# Editing a minibinder against an Spx/MgsR family regulator

The target was an Spx/MgsR family transcriptional regulator from Idiomarinaceae, possibly a single domain of it: MSIVVFGIKNCDTVRKALKWLKEHDVDYQFEDLKTVQLAAGTIEHWVNAVGVDILINKRGTTWRKLPDDDKGELTLPRTVHLIQSHPTLLKRPVVVKNGELTVGFNEAEWQERFSA

The starting design was a 70-residue minibinder: QASPAERREILRQAEAIQENSPIYRAKLPPGFAEEFARDFERYRRENGLPFNVFRMFQFLDQWVARRAAR

Folding the sequences together gives this model.
């Protein structure tokens, strides 16, 4: 059994999620997206599991600041490149529990997912 | 120490990568899964690391790179 939370600690949604896990005595490992250096295989697995539209935040400043050449169709190779170069493009948190992946924090869903 | 269930999960994931991954398919020889599983279990043991799929994928990149450098 393993739970890994990927995020950036100063993000409000991530702070809420980590607080929730601690309050409910859920053991987890935290990986900082700015330092972890995600492997191509990790990103491929995530894209296959939930899709690019769920993973990539196109409404934030990181996306808006990308060169136009990088904003084309999000093929798998382009997605891997963009996430490795700009990890802040990922919606947060990404939570992997026993290989199952979710994105974001939703208290009702988490109550069901992590309840005994 | 890896349980039989963890070993089966490593092998299942390795086989799925070989069959379905456009990134790794051409880089991985047929039958790599057993060698990879042994190397990953050794790596985890030597570094005191818990099993999870994330660590497996991170290790896979290193594993492929080291074999290419031989």
């Amino acid at each position: 059994m393993s739970i890994v939370v990927f995020g950036i600690k100063n993000c409000d949604t991530v702070r809420k999620a980590l607080k929730w896990l601690k309050e409910h005595d859920v053991d987890y490992q935290f990986e900082d997206l700015k330092t972890v250096q995600l492997a191509a295989g990790t990103i491929e697995h995530w894209v296959n599991a939930v899709g690019v539209d769920i993973l990539i935040n196109k409404r934030g400043t990181t996306w808006r600041k990308l060169p136009d050449d990088d904003k084309g169709e999000l093929t798998l190779p382009r997605t891997v490149h963009l996430i490795q170069s700009h990890p802040t493009l990922l919606k947060r948190p990404v939570v992997v529990k026993n290989g199952e992946l979710t994105v974001g924090f939703n208290e009702a869903e988490w109550q069901e997912r992590f309840s005994a | 120490q890896a349980s039989p269930a963890e070993r089966r999960e490593i092998l299942r994931q390795a086989e799925a990568i070989q069959e379905n991954s456009p990134i790794y398919r051409a880089k991985l020889p047929p039958g790599f899964a057993e060698e990879f599983a042994r190397d990953f279990e050794r790596y985890r043991r030597e570094n005191g690391l818990p099993f999870n799929v994330f660590r497996m994928f991170q290790f896979l990149d290193q594993w492929v790179a080291r074999r290419a450098a031989r």

The site centered on the target's V36–A39 loop and the helix after it, which carries A40, G41, T42, E44 and H45. On one side lay the target's strand residues V4, F6, Q29 and E31, and on the other its hydrophobic L76 and V80. The binder covered this surface mainly with its third helix and a loop running from S21 to Y24.

All structures and changes in binding described here came from computation rather than measurement. A script made each candidate by editing the best design so far, called the parent sequence.

## The third helix and the contact loops

The first candidate carried P50R, and it seemed from the prediction to bind about as strongly as the parent sequence. P50, in the binder loop before the third helix, had only grazed the target's Q29. Arginine offered more reach and a positive charge, but could not be placed reliably. Proline stayed.

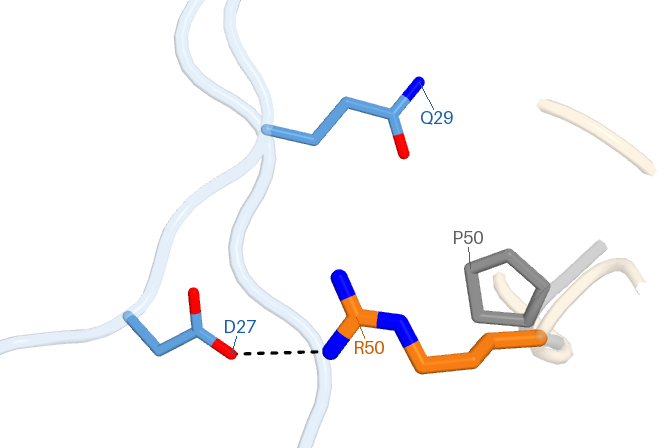
P50R beside target D27 and Q29, with the old side chain in gray, the new one in orange and target residues in blue. Here and below, any dashes link polar atoms that lie close in one sampled model; some don't hold up in repeat predictions, and the text doesn't count them.

With D61L, predicted affinity went down. D61, on the binder's third helix, had rested against target A39 and hydrogen-bonded to the backbone of A40. Aspartate suits the start of a helix, where backbone NH groups lack partners, and leucine's side chain cannot accept their hydrogen bonds. That may explain the loss, although the variant's geometry was uncertain. The edit was dropped.

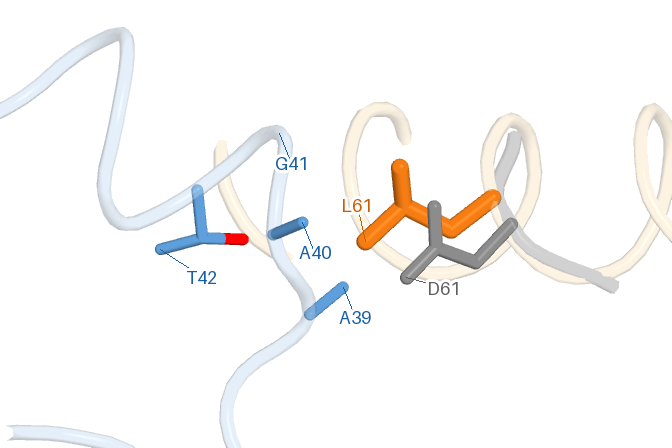
D61L laid onto the parent's pose, with target A39, A40, G41 and T42.

For F57Y, the modeled complex suggested essentially no change in binding. The binder's F57, also on the third helix, lay across target G41, T42 and H45, and tyrosine touched the same residues. Glycine leaves room for a flat ring to approach a helix closely, and the added hydroxyl apparently contributed little. The parent sequence kept phenylalanine.

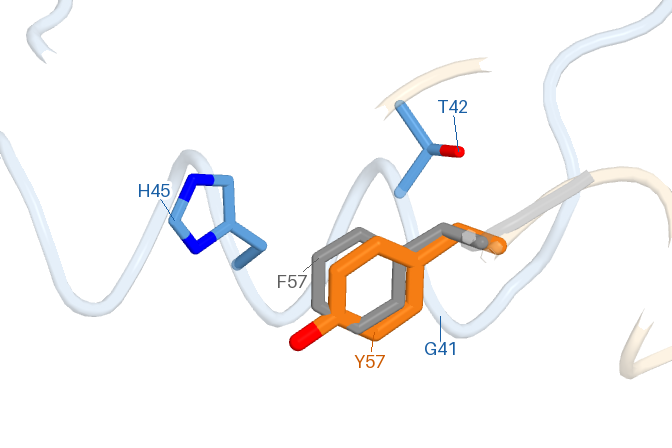
F57Y with target G41, T42 and H45.

Next came I23R, and the computed verdict was a loss. In the binder's 21–24 loop, I23 had nestled among target A40, E44, L76 and V80. Arginine could in principle pair with E44, but no dependable arrangement emerged. A long, charged side chain probably fitted poorly among the otherwise nonpolar neighbors, and the edit was discarded.

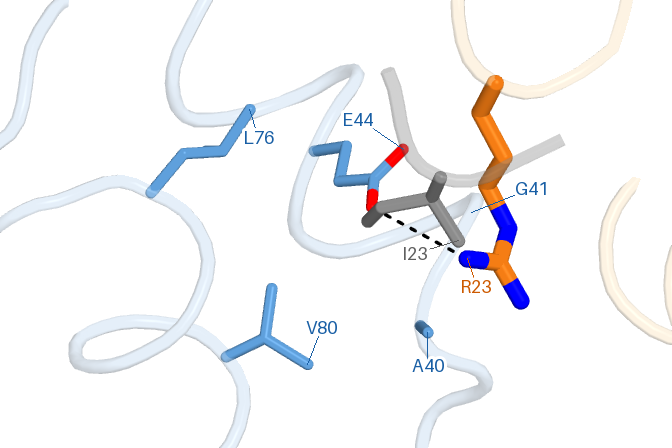
I23R with target A40, G41, E44, L76 and V80.

## The face toward the target's strands

Grafting I10V and R55N onto the parent sequence improved its predicted grip. Binder position 10, in the first helix, had no steady target contact before or after. R55, on the third helix, had made a hydrogen bond to target Q29 and a salt bridge with E31, and asparagine kept neither.

New contacts appeared elsewhere: binder S3 hydrogen-bonded to target N98, while binder E6 and E9 touched target N98 and G99, respectively. Exposed salt bridges often earn little because water competes for both partners, which may be why this one was dispensable. Neither edit could be credited alone, and both were carried forward.

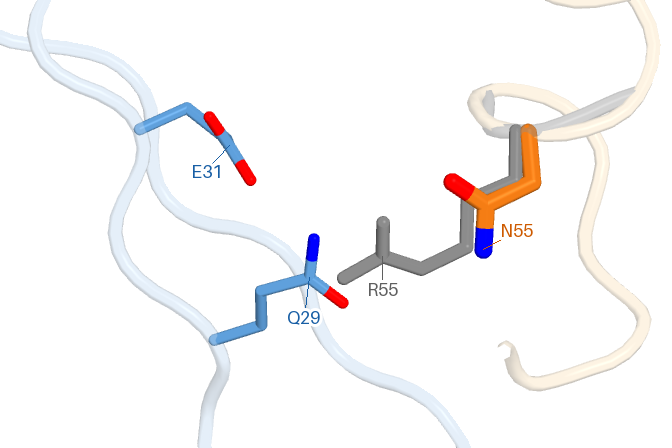
R55N with target Q29 and E31.

V53L, at the start of the binder's third helix, left predicted binding about as it was. Valine had sat against target H45, whereas the longer leucine only brushed H45 and G99. The recently gained contacts of binder S3, E6 and E9 disappeared without evident cost, suggesting that they mattered little. The parent sequence stood.

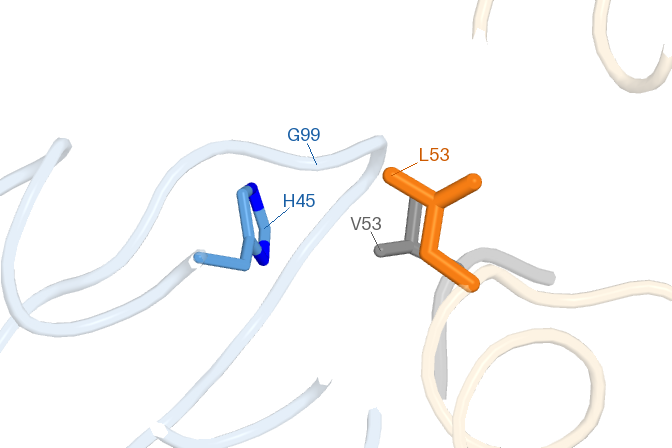
V53L with target H45 and G99.

The candidate pairing V53A with F54W appeared, in the prediction, to bind far less strongly than the parent sequence. Binder F54, on the third helix, had fitted against target F6, E31 and V36, while V53 met target H45. The variant had no trustworthy bound structure. Tryptophan may have been too bulky, or alanine too small, and the pair was rejected without their effects being separated.

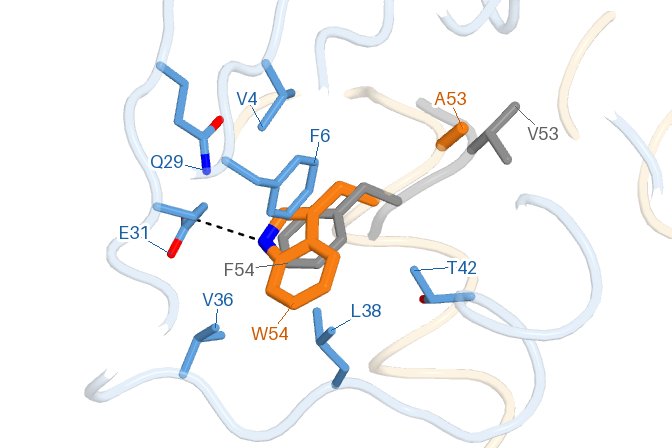
F54W and V53A with target V4, F6, Q29, E31, V36, L38 and T42.

With F54I and F57Q together, predicted affinity fell steeply. The binder gave up both the ring against target F6, E31 and V36 and the ring across target G41, T42 and H45, and its placement became uncertain. Branched isoleucine and polar glutamine plausibly could not reproduce that broad, flat packing, though either might have caused most of the damage. Both phenylalanines stayed.

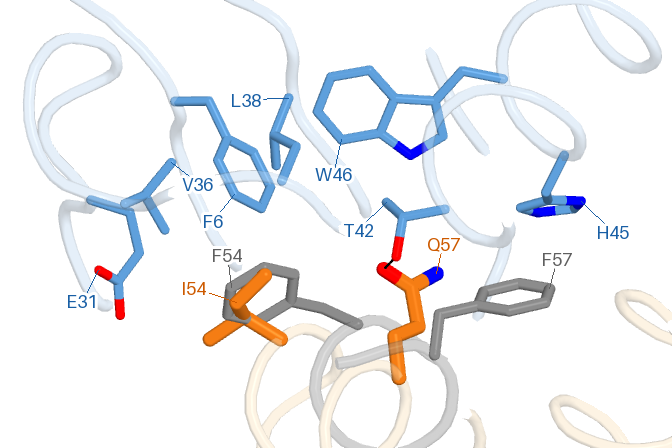
F54I and F57Q with target F6, E31, V36, L38, T42, H45 and W46.

For E9N, N52D, F54I and Q58A combined, modeling suggested much looser binding and gave no clear arrangement. In the parent sequence, binder E9 had touched target G99, the loop residue N52 had hydrogen-bonded to target S2, and F54 had occupied its usual patch.

Binder Q58 had reached from the third helix to lie against target L38 and A39, hydrogen-bonding to T42 and to the backbone of Q37 and A39. Glutamine's amide both donates and accepts hydrogen bonds, and alanine's methyl does neither. Losing that network and the F54 ring were both plausible causes. None of the four edits was kept.

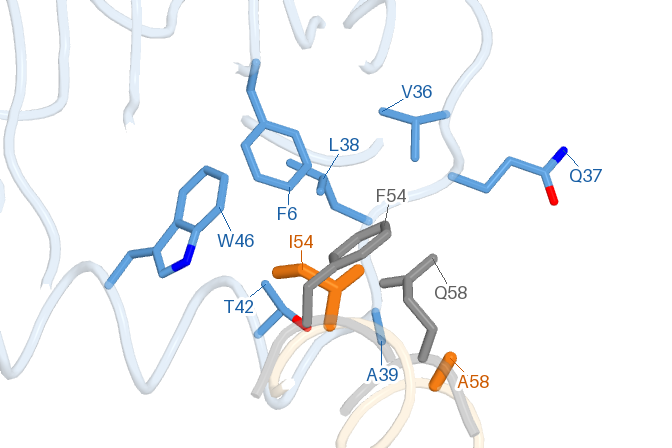
F54I and Q58A with target F6, V36, Q37, L38, A39, T42 and W46.

## Around the 21–24 loop

The next candidate carried I23A, and the computed verdict was a gain. Isoleucine's packing against target A40, E44, L76 and V80 gave way to a hydrogen bond from the backbone of binder A23 to target E44. The backbone of binder N20 also bonded to target N48, and binder E6 met target S2, while binder D61 lost its bond to target A40.

A smaller side chain may have let the loop settle closer to the target, a reading that also fits the loss with bulky arginine. A23 entered the parent sequence.

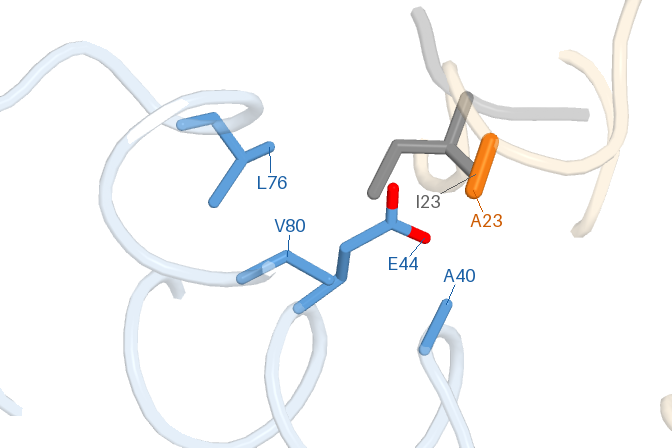
I23A with target A40, E44, L76 and V80.

Adding E19R, N20R, R45A and R67L to the parent sequence tightened its predicted hold. Binder positions 19 and 20 sat in the first helix, 45 in the second and 67 in the third. Only N20 had made a steady target contact, its backbone bond to N48, and none of the replacements made any.

Elsewhere, the backbone of binder F51 gained a hydrogen bond to target S2, and binder N52 touched target V4 and bonded to Q29, while binder E6 left target S2. The contacts did not reveal how the edits brought this about or which mattered. All four were carried forward.

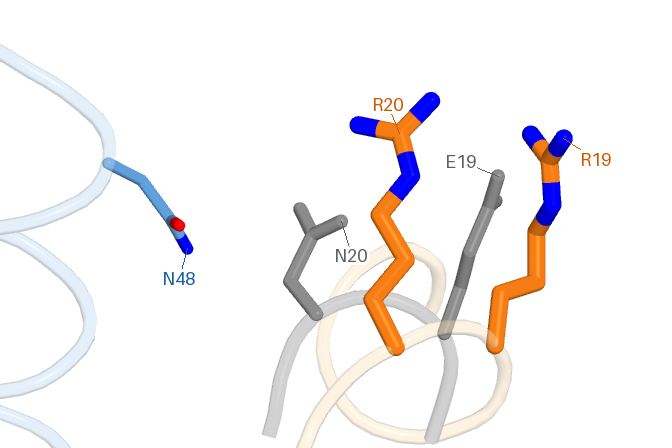
N20R and E19R with target N48.

P22D, Y24R, F54I and D61K, made together in the binder, greatly weakened predicted binding. P22 had leaned on target L76, and Y24 had covered target A40 and G41 while hydrogen-bonding to the G41 backbone. F54 had contacted target V4, F6, E31 and V36, and D61 had touched target A39.

No reliable complex emerged. The edits put charges against largely nonpolar surface, removed the F54 ring and brought lysine near the positive end of a target helix dipole. Any of these could have hurt, and the set was rejected.

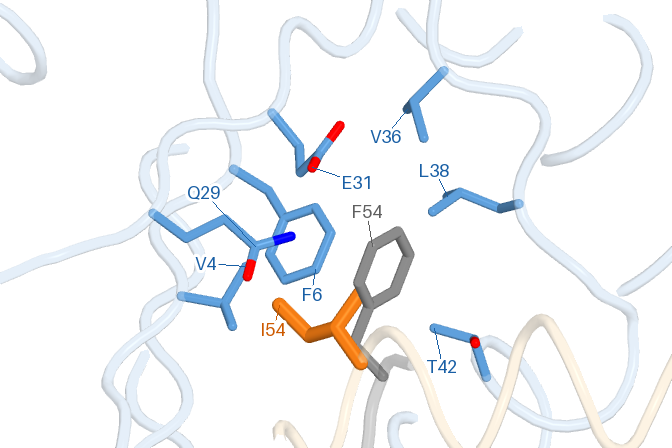
F54I laid onto the parent's pose, with target V4, F6, Q29, E31, V36, L38 and T42.

## The rim and center of the interface

With N52I and V53L, the modeled binder seemed to bind more strongly than the parent sequence. Binder N52 had hydrogen-bonded to target S2 and Q29 and rested against V4, whereas isoleucine only skimmed those residues. Binder position 53 went from light contact with target H45 and G99 to light contact with H45 alone, and binder F51 lost its backbone bond to target S2.

These sparser contacts did not explain the gain. V53L had been neutral alone, which hints at a role for N52I, but that test used an earlier parent sequence. Both edits were kept.

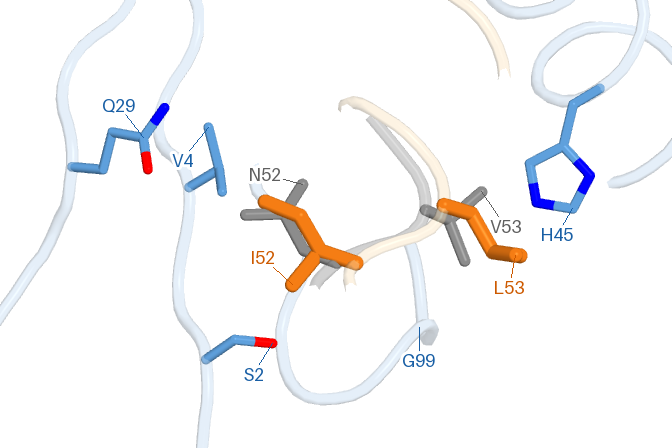
N52I and V53L with target S2, V4, Q29, H45 and G99.

For the candidate carrying S21H, I52L, F57Y and Q58L, predicted affinity dropped sharply, and the binder could not be positioned with confidence. Binder S21 had hydrogen-bonded to target E44, a role the larger histidine might not fit, and leucine could not reproduce Q58's bonds to target Q37, A39 and T42. Those were the likelier culprits, since binder I52 had made only glancing contacts and F57Y had earlier been neutral, but neither was isolated. The parent sequence was retained.

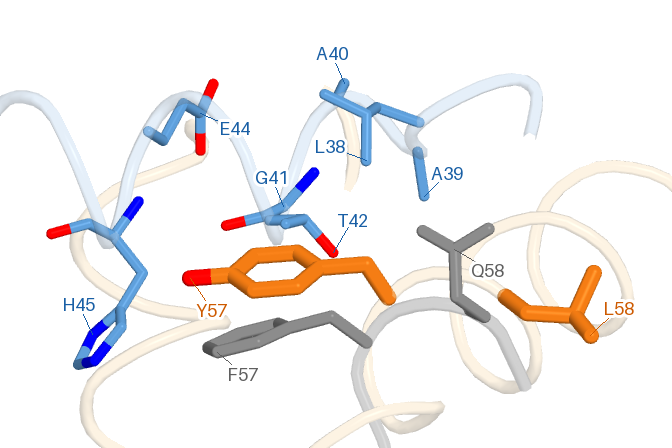
Q58L and F57Y laid onto the parent's pose, with target L38, A39, A40, G41, T42, E44 and H45.

Modeling D61Y pointed to much looser binding, with no well-defined complex. By then binder D61 only rested against target A39, so loss of its earlier hydrogen bond could not be the whole explanation. Taken with D61L, the result suggested that the start of this target helix prefers a short, acidic neighbor to a larger, uncharged one. Aspartate stayed.

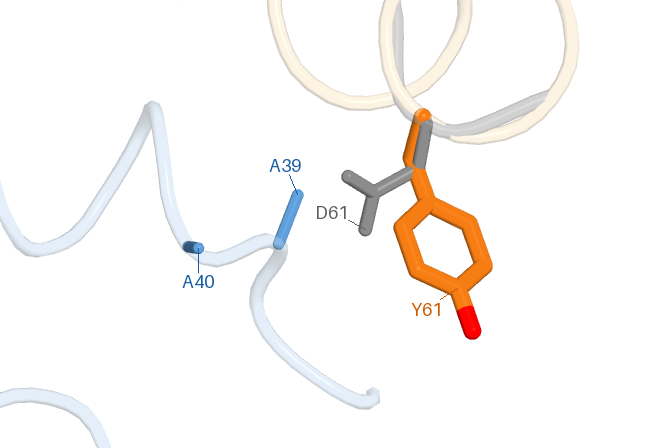
D61Y laid onto the parent's pose, with target A39 and A40.

For Q18A, the computed verdict was a large loss. Neither glutamine nor alanine at this position in the binder's first helix made steady target contact. Yet the binder shifted, losing P22's contact with target L76, A23's backbone bond to target E44 and Y24's contact with target A40. Q18 may have supported the neighboring loop from within the binder. The edit was not kept.

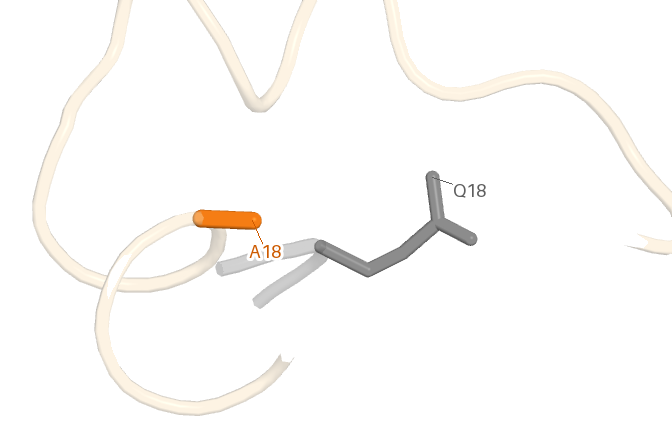
Q18A with the old binder laid onto the new pose and no target residue close enough to be drawn.

## What this target wants from a binder

The best design overall was the one produced by N52I and V53L, which also carried I10V, E19R, N20R, A23 from I23A, R45A, R55N and R67L. Its predicted binding was far better than the starting design's, and its interface was modeled with confidence.

Its sequence was: QASPAERREVLRQAEAIQRRSPAYRAKLPPGFAEEFARDFERYRAENGLPFILFNMFQFLDQWVARLAAR

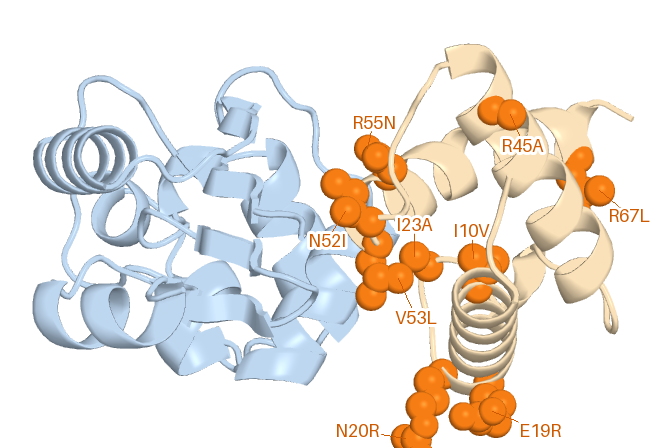
The whole final complex, with the target in pale blue, the binder in pale orange and side chains that differ from the start as orange spheres.

The predictions favored keeping four residues on the binder's third helix. F54 lay against target F6, E31 and V36, and every candidate replacing it fared far worse, though always with other edits present. Position 57 took either phenylalanine or tyrosine over target G41, T42 and H45. Q58 supplied an amide for the target's Q37 and A39 backbone and for T42, while the short, acidic D61 sat beside target A39.

In the binder's loop, the favored arrangement had S21 and the backbone of a small A23 bonding to target E44, P22 against target L76 and P77, and Y24 over target A40 and G41. Q18 was worth keeping despite having no steady target contact. The rim was more forgiving, with candidates improving even as binder positions 52 and 55 gave up polar contacts.

The predictions argued against arginine at binder position 23, leucine or tyrosine at 61, and alanine at 18. Less directly, through combined edits, they also argued against reshaping F54, removing the ring at 57 or the amide at 58, and putting charges at 22 and 24.